# Designing a minibinder against a phytase-like domain

A surface that mixes prolines and aromatic rings with charged and polar side chains poses a double problem: a binder has to cover the greasy parts without stranding polar groups away from water. The target here was such a case, a phytase-like domain-containing protein from Gammaproteobacteria, and the binder was a helical protein of 80 residues. All structures and binding changes below were predicted by computation, and none was observed experimentally.

Target sequence: MRPSTLFLLASLLVAAPAEAMHWRGAEPAGLLTDPRIGELSGLAASRRHPGRFWALNDSGASATLHLLDPDGSHRGSAELADTRNIDWEDLASFRLDGRDYLLIADTGDNGGLRAEVRLHVLEEPDAGETAPVAWTLRFRWPDGPRDCEAVTVDPERGEVLLITKKRVPAELYRLPLRPPAGSPDVLVAERLGRLQGIQQPTAEDLRRSPTWGRYRAQITGAALSPNGRLLAVLNYRALYFVVRPEDGDWADALARPLPSLPLPFTPQAEAVAFSLDGRALLVGSEQLPSPLWWFRIVD

Starting binder: MSEKQKKKNAAIAILLGQAEKFINDNPAMGLKLSEDFASGLFVAYVIHNLMTVFDIPGLTADEAREVKEKFKIVYRRENQ

This is the structural model for those sequences.
């Protein structure tokens, strides 16, 4: 039997304890089988329905959010009013000024063709509602187009954080969540730095799948802990963590290679969210049937 | 049987053989994963590898059911 075969089978199950000091190994939350969420690209914890998660699909889907239990059971849908899903790629939940919001990242750009991209902010809807957009952030990248599938929000610092999909090394950017009066209509994202230590495709990855192996390190999602200091970054292979010091900025946190947790087998890991209490991450995948994985903090 | 279907069947047999060896090498697996979850995950594994390694799109519903049932037989046997 070839070593590459054993490596892929070993990734089917995460039996060994996680070596990140604060995390247990992955635990199954459930299987997603519902065809309404066939191209899962984003997850965010519901603040209206604690313990549940909003989900969205990739490009070509309707402008619809789906409410799920962590086991993958569908609990309803909400529509965005007067909004198109051009290339929705990520979702974040946050509380600001006593109100609960969702941010939808319409930031996909596989071809590098978008002169500007958009983030939509809405008050968290209930299932069955058609919700208006509360505001939209329009922006461009300072050095030409980026494909971006990893976006999250720090409401206390008033920031949106964005991580590029395809750049090597991946780049971390920031935007104001609420631009000051007099800001230009189209913002320019501020580059904060580059992520170190993300494992790149191996020669074996490329031999095994010449078409798909080269994509294994691409960044597909992000989530920020409730205290604003732990940024989880998802690719097809692992979770990576950026830890912001209490008195520092994100740029300071990027000086060292990032610690990581490997994923068990996940066909196309595309979505990650913190639980509301920040003690767990839920990871989901495109391609049905797909696993939903919990990563929980060790007490 | 078509050449295309022969290739697909051979790929599925390889993946089932790999799963059987893995389950046999990990006898405590049944304590961590339910049969329903493990078999569903294996269907996802087969679909993924057919697409990414063998360049074969998907499984039919009948093929997915057959793969799941074959996996369950091995899973029950090795985790008794």
């Amino acid at each position: 039997m070839r070593p590459s075969t054993l490596f892929l089978l070993a990734s089917l199950l995460v039996a060994a304890p996680a070596e990140a000091m604060h995390w247990r190994g992955a635990e199954p939350a459930g299987l997603l089988t519902d065809p309404r969420i066939g191209e899962l690209s984003g997850l965010a914890a519901s603040r209206r329905h604690p313990g549940r998660f909003w989900a969205l699909n990739d490009s070509g889907a309707s402008a619809t959010l789906h409410l799920l239990d962590p086991d993958g059971s569908h609990r309803g849908s909400a529509e965005l009013a007067d909004t198109r899903n051009i290339d929705w790629e990520d979702l974040a939940s946050f509380r600001l000024d006593g109100r609960d919001y969702l941010l939808i990242a319409d930031t996909g750009d596989n071809g590098g063709l978008r002169a500007e991209v958009r983030l939509h902010v809405l008050e968290e809807p209930d299932a069955g509602e058609t919700a208006p957009v509360a505001w939209t952030l329009r922006f461009r990248w300072p050095d030409g187009p980026r494909d971006c599938e990893a976006v999250t929000v720090d409401p206390e610092r008033g920031e949106v954080l964005l991580i590029t999909k395809k750049r090597v090394p991946a780049e971390l950017y920031r935007l104001p969540l609420r631009p000051p009066a007099g800001s230009p209509d189209v913002l320019v994202a501020e580059r904060l730095g580059r992520l170190q230590g993300i494992q790149q495709p191996t020669a074996e990855d490329l031999r095994r799948s010449p078409t798909w192996g080269r994509y294994r390190a691409q960044i597909t999602g992000a989530a920020l802990s409730p205290n604003g200091r732990l940024l989880a970054v998802l690719n097809y292979r692992a979770l990576y963590f950026v830890v912001r010091p209490e008195d520092g900025d994100w740029a300071d946190a990027l000086a060292r290679p990032l610690p990581s947790l490997p994923l068990p087998f996940t066909p196309q890991a595309e979505a990650v969210a913190f639980s509301l209490d920040g003690r767990a991450l839920l990871v989901g995948s495109e391609q049905l049937p797909s696993p939903l994985w919990w990563f929980r903090i060790v007490d | 049987m078509s050449e295309k279907q022969k290739k697909k069947n051979a790929a599925i047999a390889i993946l089932l053989g790999q799963a059987e060896k893995f389950i046999n090498d990990n006898p405590a697996m049944g304590l961590k994963l339910s049969e329903d979850f493990a078999s569903g995950l294996f269907v996802a594994y087969v679909i993924h590898n057919l697409m990414t390694v063998f360049d074969i799109p998907g499984l039919t519903a009948d093929e997915a059911r057959e793969v799941k049932e074959k996996f369950k037989i091995v899973y029950r046997r090795e985790n008794q």

Each trial made a few replacements in the current lead, the best design up to that point, and was compared with it.

## Helix 2 and the adjoining face of helix 1

Trial 1 combined Phe22Met, Ile47His and His48Ser. In helix 1, Phe22 had rested on target Leu9, Ala10 and Leu13; in helix 2, Ile47 had met target Gln287, and His48 target Phe265 and Pro267. Predicted affinity fell far below that of the current lead. No reliable pose emerged, so the new contacts were unknown, but removing two rings plausibly cost nonpolar contact.

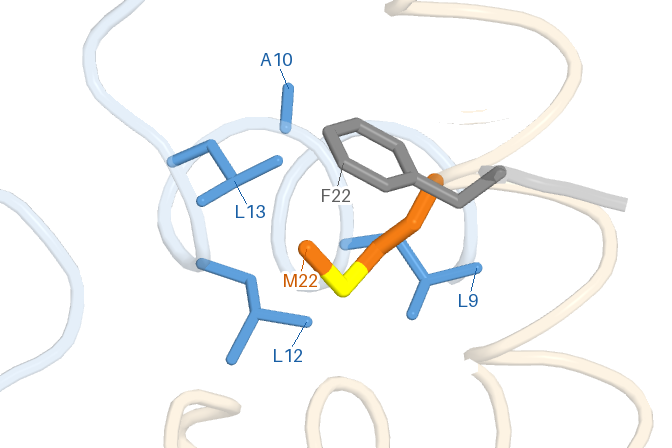
Phe22Met overlaid on the earlier pose near target Leu9, Ala10, Leu12 and Leu13, with the old side chain gray, the new one orange and target residues blue. Here and below, any dashes link polar atoms that lie close in one sampled model; some don't hold up in repeat predictions, and the text doesn't count them.

Trial 2 made Leu41His and Thr52Asp in helix 2. Leu41 had sat against target Leu12, Phe265, Pro291 and Trp293, while Thr52 had touched target Trp212 and hydrogen-bonded through its backbone to target Ser209. After these replacements, the binder was expected to bind far more loosely. The model could not place it with confidence. Both changes put more polar groups beside aromatic rings, where shedding water would probably be costly.

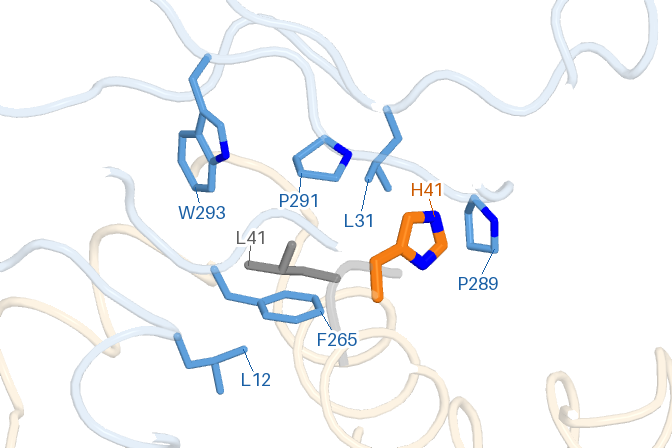
Leu41His overlaid on the earlier pose, with target Leu12, Phe265, Pro291 and Trp293.

Trial 3 introduced Phe37Met and Val43Met, also in helix 2. Phe37 had covered target Pro28, Gly30, Leu31 and Trp293, and Val43 had leaned on target Pro289. In silico, affinity declined steeply relative to the current lead. The binding pose was uncertain. Methionine is nonpolar but flexible, and may have been a poor substitute for a flat ring or a compact branch.

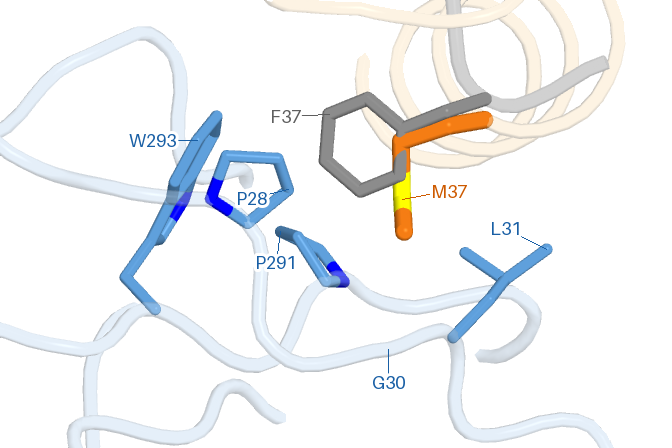
Phe37Met with target Pro28, Gly30, Leu31 and Trp293.

Trial 4 brought together Phe22Tyr, Ile47Leu and Val53Ile. Phe22 and Ile47 had the contacts described above, and Val53, in helix 2, had only grazed target Arg208. Against the current lead, computed binding was judged far worse. The binder shifted: Tyr22 kept only target Leu9, Leu47 merely brushed target Leu288 and Pro289, and Ile53 still grazed target Arg208. Binder Ala44 lost its backbone hydrogen bond to target Gln287, suggesting that even conservative changes could unseat the helix.

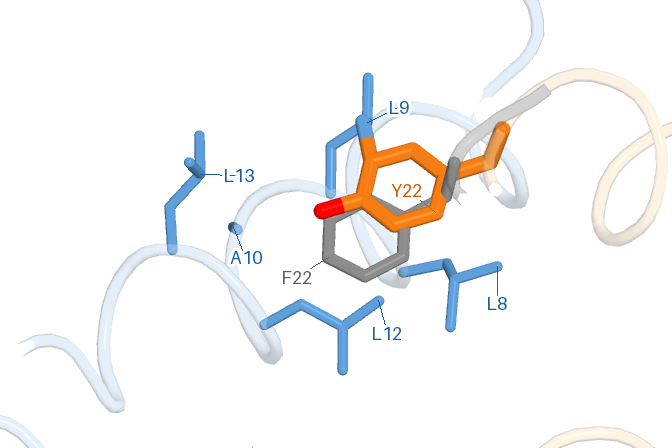
Phe22Tyr with target Leu9, Ala10, Leu12 and Leu13.

Trial 5 paired Phe22Ala with Phe37Leu, replacing the rings that had lain on the target's Leu9 region and Pro28–Trp293 patch, respectively. The prediction was a large drop in affinity. Ala22 made no lasting contact, and Leu37 reached only target Gly30 and Leu31. In a shifted pose, binder Ala44 traded target Gln287 and Pro289 for Phe265 and Pro291, and binder His48 gained a hydrogen bond to the backbone of target Thr266. These gains apparently could not repay the lost packing.

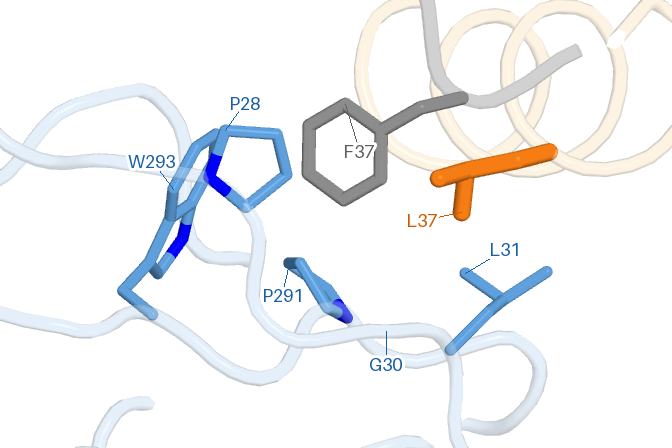
Phe37Leu with target Pro28, Gly30, Leu31 and Trp293.

Trial 6 made Ala44Val, Ile47Tyr and Thr52His along helix 2. Ala44 had touched target Pro289 and bonded to Gln287, Ile47 had lain against that same glutamine, and Thr52 had met target Ser209 and Trp212. The resulting binder was predicted to bind much more loosely. No dependable pose was found. All three side chains grew, so crowding was a possible cause.

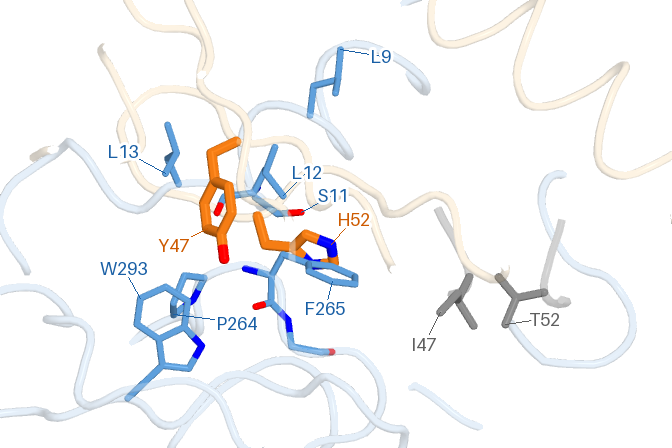
Thr52His and Ile47Tyr overlaid on the earlier pose, with target residues including Leu12, Pro264, Phe265 and Trp293.

## The surface around target Phe265 and Arg208

Trial 7 combined Gln18Glu in helix 1 with His48Phe. Gln18 had touched target Thr5, and His48 target Phe265 and Pro267. In silico, affinity improved over the current lead, and both replacements were carried forward. In a shifted pose, Phe48 kept both histidine contacts and added target Trp212, while Glu18 just reached target Arg208. Binder Phe22 now lay on target Phe265, whose backbone hydrogen-bonded to binder Asn26. A nonpolar ring among aromatics and an acid near arginine both made chemical sense, but their contributions could not be separated.

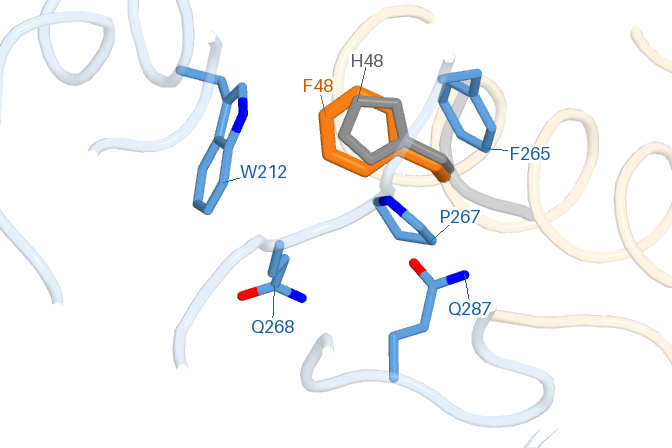
His48Phe with target Trp212, Phe265 and Pro267.

Trial 8 introduced Leu41Trp and Phe48Ser. Leu41 had nestled against target Phe265, Pro291 and Trp293, and Phe48 against target Trp212, Phe265 and Pro267. Set beside the current lead, the variant's modelled binding was far worse. It had no trustworthy pose. Tryptophan may have been too large for the leucine's place, while serine, as in trial 1, left position 48 without a ring.

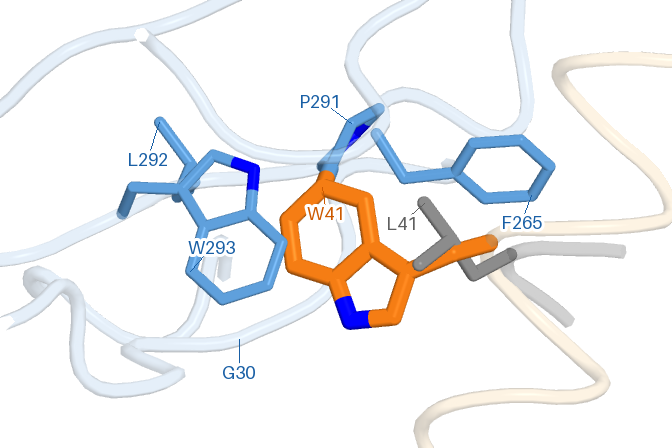
Leu41Trp with target Phe265, Pro291 and Trp293.

Trial 9 made Phe22Arg and, in helix 2, Tyr45Phe. Both original rings had pressed on target Phe265. Predicted affinity showed a large decline from the current lead. Phe45 held its contact, but Arg22 found no steady partner, and hydrogen bonds from binder Asn26 to target Phe265 and from binder Asn49 to target Arg208 disappeared. Losing the ring at 22 offered one explanation, although the missing tyrosine hydroxyl could also have mattered.

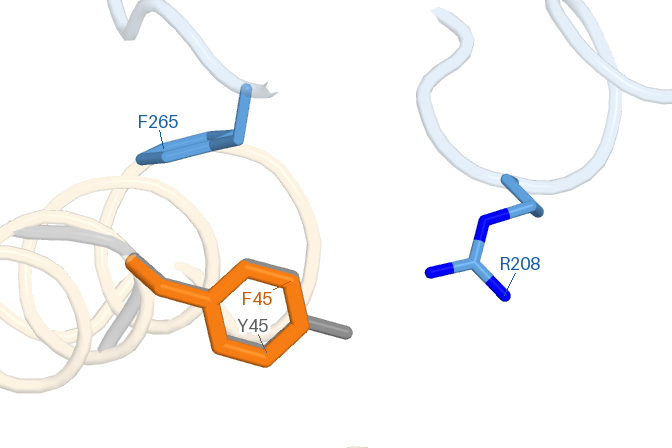
Tyr45Phe with target Arg208 and Phe265.

Trial 10 paired Ile47Val with Val53Glu. Ile47 had rested on target Gln287, and Val53 by now lay against target Arg208. With these replacements, the binder was expected to bind far more weakly. No pose was convincing enough to show why. Placing an acid near the arginine was evidently not sufficient, at least alongside a shorter side chain at 47.

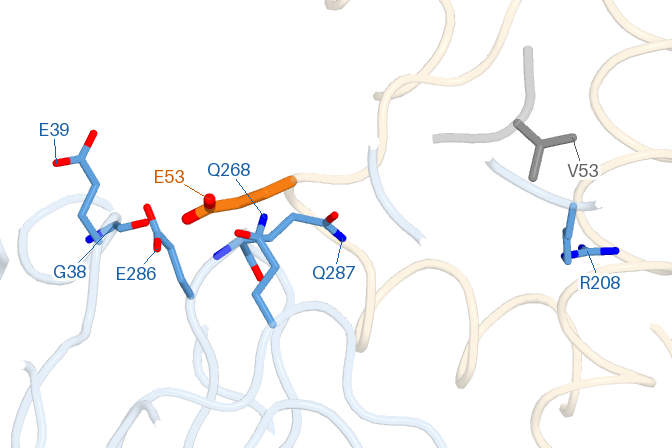
Val53Glu overlaid on the earlier pose, with target residues including Arg208, Gln268, Glu286 and Gln287.

## The target's glutamines and the Trp293 patch

Trial 11 combined Ala44Ser and Met51Lys in helix 2. Ala44 had touched target Pro289 and bonded through its backbone to target Gln287; Met51 had only skimmed target Gln268 and Gln287. In silico, affinity rose above that of the current lead, and both replacements were kept.

Ser44 retained the alanine's contacts and added hydrogen bonds to target Gln287 and the backbone of target Pro289. Lys51 lay on target Trp212 and hydrogen-bonded to target Gln268. Binder Met29 gained target Pro262 and Leu263, and binder Leu31 gained target Ala26, though the bond from binder Asn26 was lost. A small hydroxyl and a long-reaching amine probably suited these polar partners, but neither was tested alone.

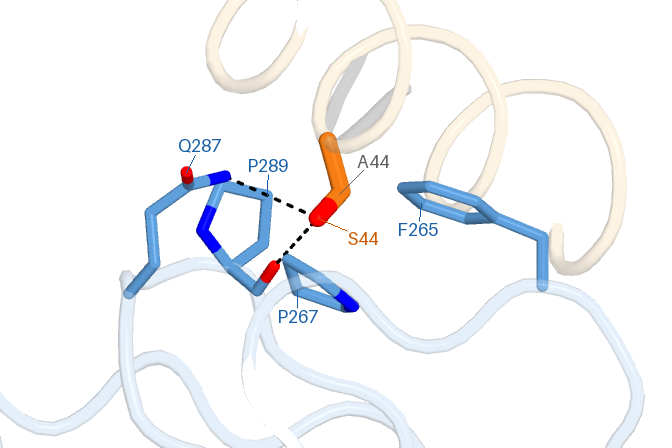
Ala44Ser with target Phe265, Pro267, Gln287 and Pro289.

Trial 12 made Leu15Tyr in helix 1 and Phe37Tyr. Leu15 had brushed target Arg208, and Phe37 had covered target Pro28, Gly30, Leu31 and Trp293. Compared with the current lead, computed binding was judged much worse. Tyr15 made no steady contact, whereas Tyr37 kept the packing and added a hydrogen bond to the backbone of target Gly30. However, binder Ser44 lost its side-chain bond to target Gln287, binder Asn49 its bond to target Arg208, and binder Met29 its contact with target Leu263. The local gain seemed to be outweighed by losses elsewhere.

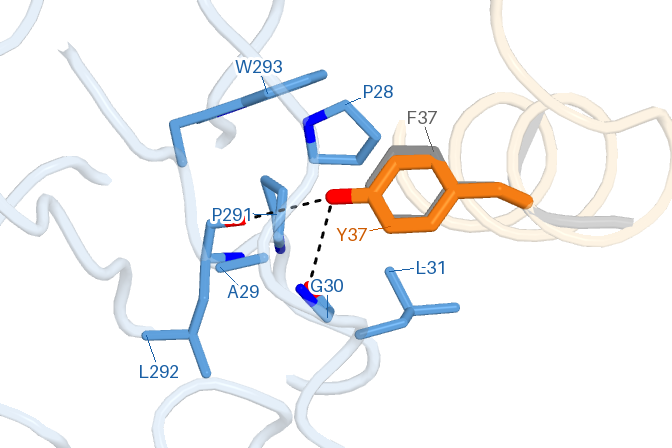
Phe37Tyr with target Pro28, Gly30, Leu31 and Trp293.

Trial 13 introduced Gly40Trp and Thr52Gln in helix 2. Gly40 had lain just within reach of target Leu31 and Pro289, and Thr52 had met target Ser209 and Trp212. The predicted affinity marked a decline from the current lead. Gln52 preserved the threonine's contacts, and Trp40 settled on both of the glycine's neighbors. Yet the pose moved, drawing binder Phe22 and Met29 away from target Pro262, Leu263 and Phe265 and back to target Leu9, Ala10 and Leu13. Bulk at 40 may have acted as a wedge.

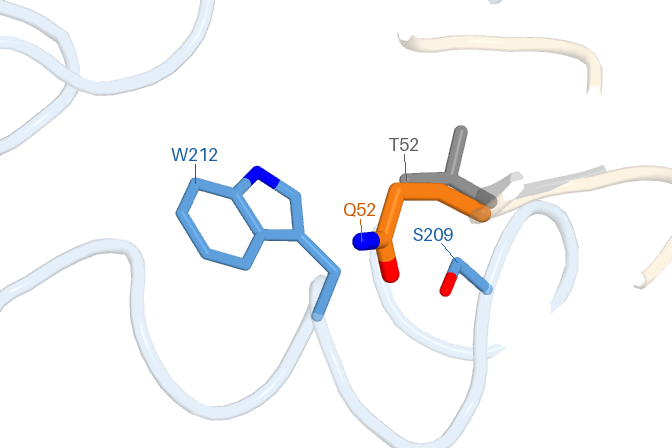
Thr52Gln with target Ser209 and Trp212, the old binder overlaid on the new pose.

Trial 14 combined Leu31Lys, Leu41Ile and Val53Thr. The binder's loop residue Leu31 had touched target Ala26, Pro264 and Trp293; Leu41 had touched target Phe265, Pro291 and Trp293; and Val53 target Arg208. After these replacements, binding was predicted to be looser. Thr53 hydrogen-bonded to the arginine, but Lys31 had no stable contact and Ile41 kept only target Pro291. As the pose shifted, binder Phe48 picked up target Trp212 while binder Phe22 and Met29 lost contacts. The lysine's charge and the isoleucine's different branching probably fitted the nonpolar patch poorly.

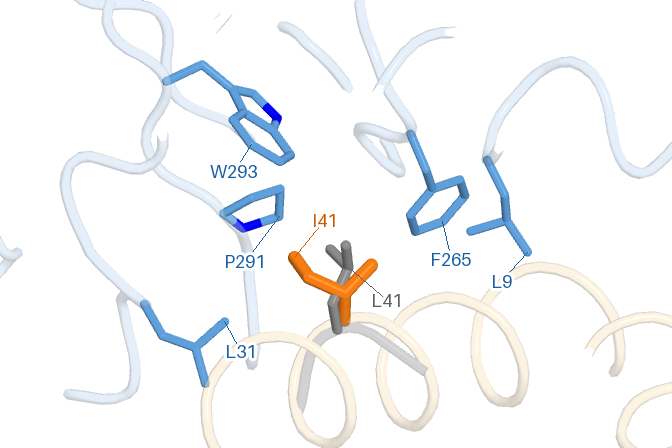
Leu41Ile with target Phe265, Pro291 and Trp293, the old binder overlaid on the new pose.

## The periphery and the middle of helix 2

Trial 15 made Asn24Gln and Pro27Lys in helix 1 and Tyr75Phe in helix 3. None of the original residues had been in steady contact with the target. In silico, affinity improved over the current lead, and all three replacements were retained. The new residues also lacked steady contacts, so the interface did not explain the result. Glutamine and lysine generally favor helices more than asparagine and proline do, so a more stable binder was one possibility.

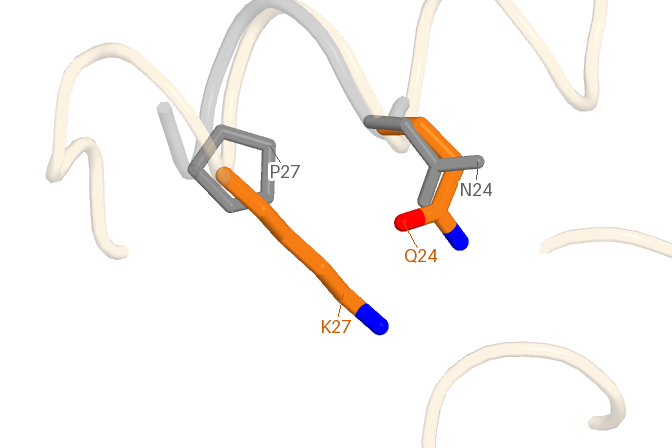
Asn24Gln and Pro27Lys, with no target residue close enough to be drawn.

Trial 16 paired Gly40Phe with Ile47Ala. Gly40 had made glancing contact with target Leu31 and Pro289, and Ile47 had lain on target Gln287. Against the current lead, predicted binding was far worse. Phe40 touched target Leu31, but Ala47 no longer held any contact. Binder Ser44 lost its backbone bond to target Gln287, binder Glu18 its salt bridge with target Arg208, and binder Met29 its contact with target Leu263. Added bulk at 40 and lost support at 47 may both have unsettled the helix.

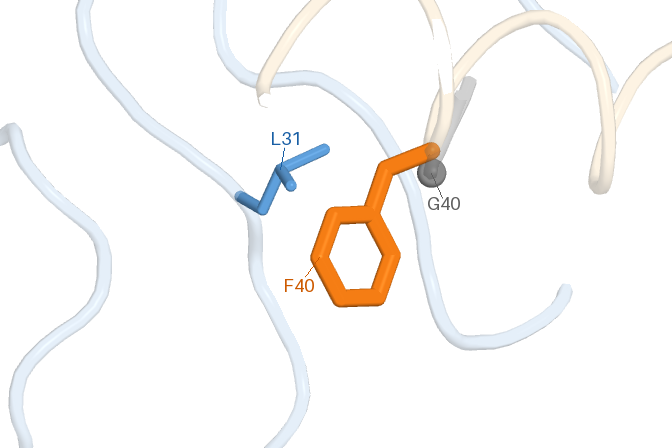
Gly40Phe with target Leu31.

## The resulting interface

The best design came from trial 15 and carried Gln18Glu, Asn24Gln, Pro27Lys, Ala44Ser, His48Phe, Met51Lys and Tyr75Phe. Its interface was modelled with confidence, and its predicted binding was far better than that of the starting binder.

Final binder: MSEKQKKKNAAIAILLGEAEKFIQDNKAMGLKLSEDFASGLFVSYVIFNLKTVFDIPGLTADEAREVKEKFKIVFRRENQ

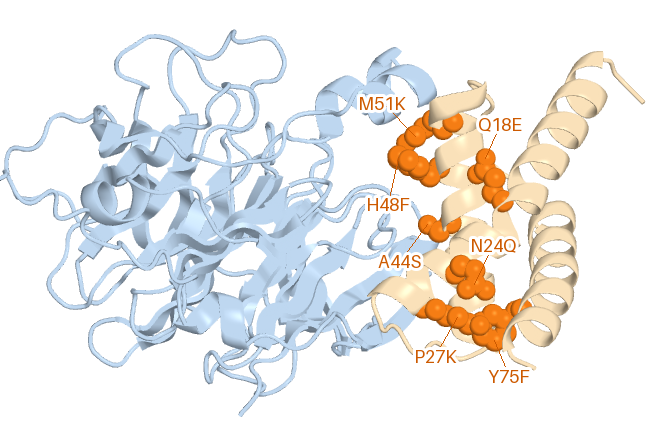
The final complex, with the target pale blue, the binder pale orange and side chains that differ from the start as orange spheres.

The predictions favored a nonpolar core built around helix 2. Binder Phe37, Leu41 and the loop residues Leu31 and Leu33 surrounded target Trp293, while binder Phe22, Leu41, Tyr45 and Phe48 gathered on target Phe265. Binder Met29 covered target Pro262 to Pro264, and the branched Val43 and Ile47 rested on target Pro289 and Gln287.

Around that core, they favored polar groups with specific partners: a small hydroxyl at binder position 44 for target Gln287 and the Pro289 backbone, Lys51 for target Gln268, and Thr52 beside target Ser209 and Trp212. Target Arg208 took a salt bridge from binder Glu18 and hydrogen bonds from binder Tyr45 and Asn49, with Val53 alongside.

Because replacements always came in groups, the cautions apply to combinations more firmly than to single residues. Every variant that changed binder Phe22, Phe37, Leu41, Ile47, Thr52 or Val53 fared worse, even with close chemical relatives. The predictions also argued against serine at 48, large rings at 40, lysine at 31, and any new contact that came at the expense of the surrounding fit.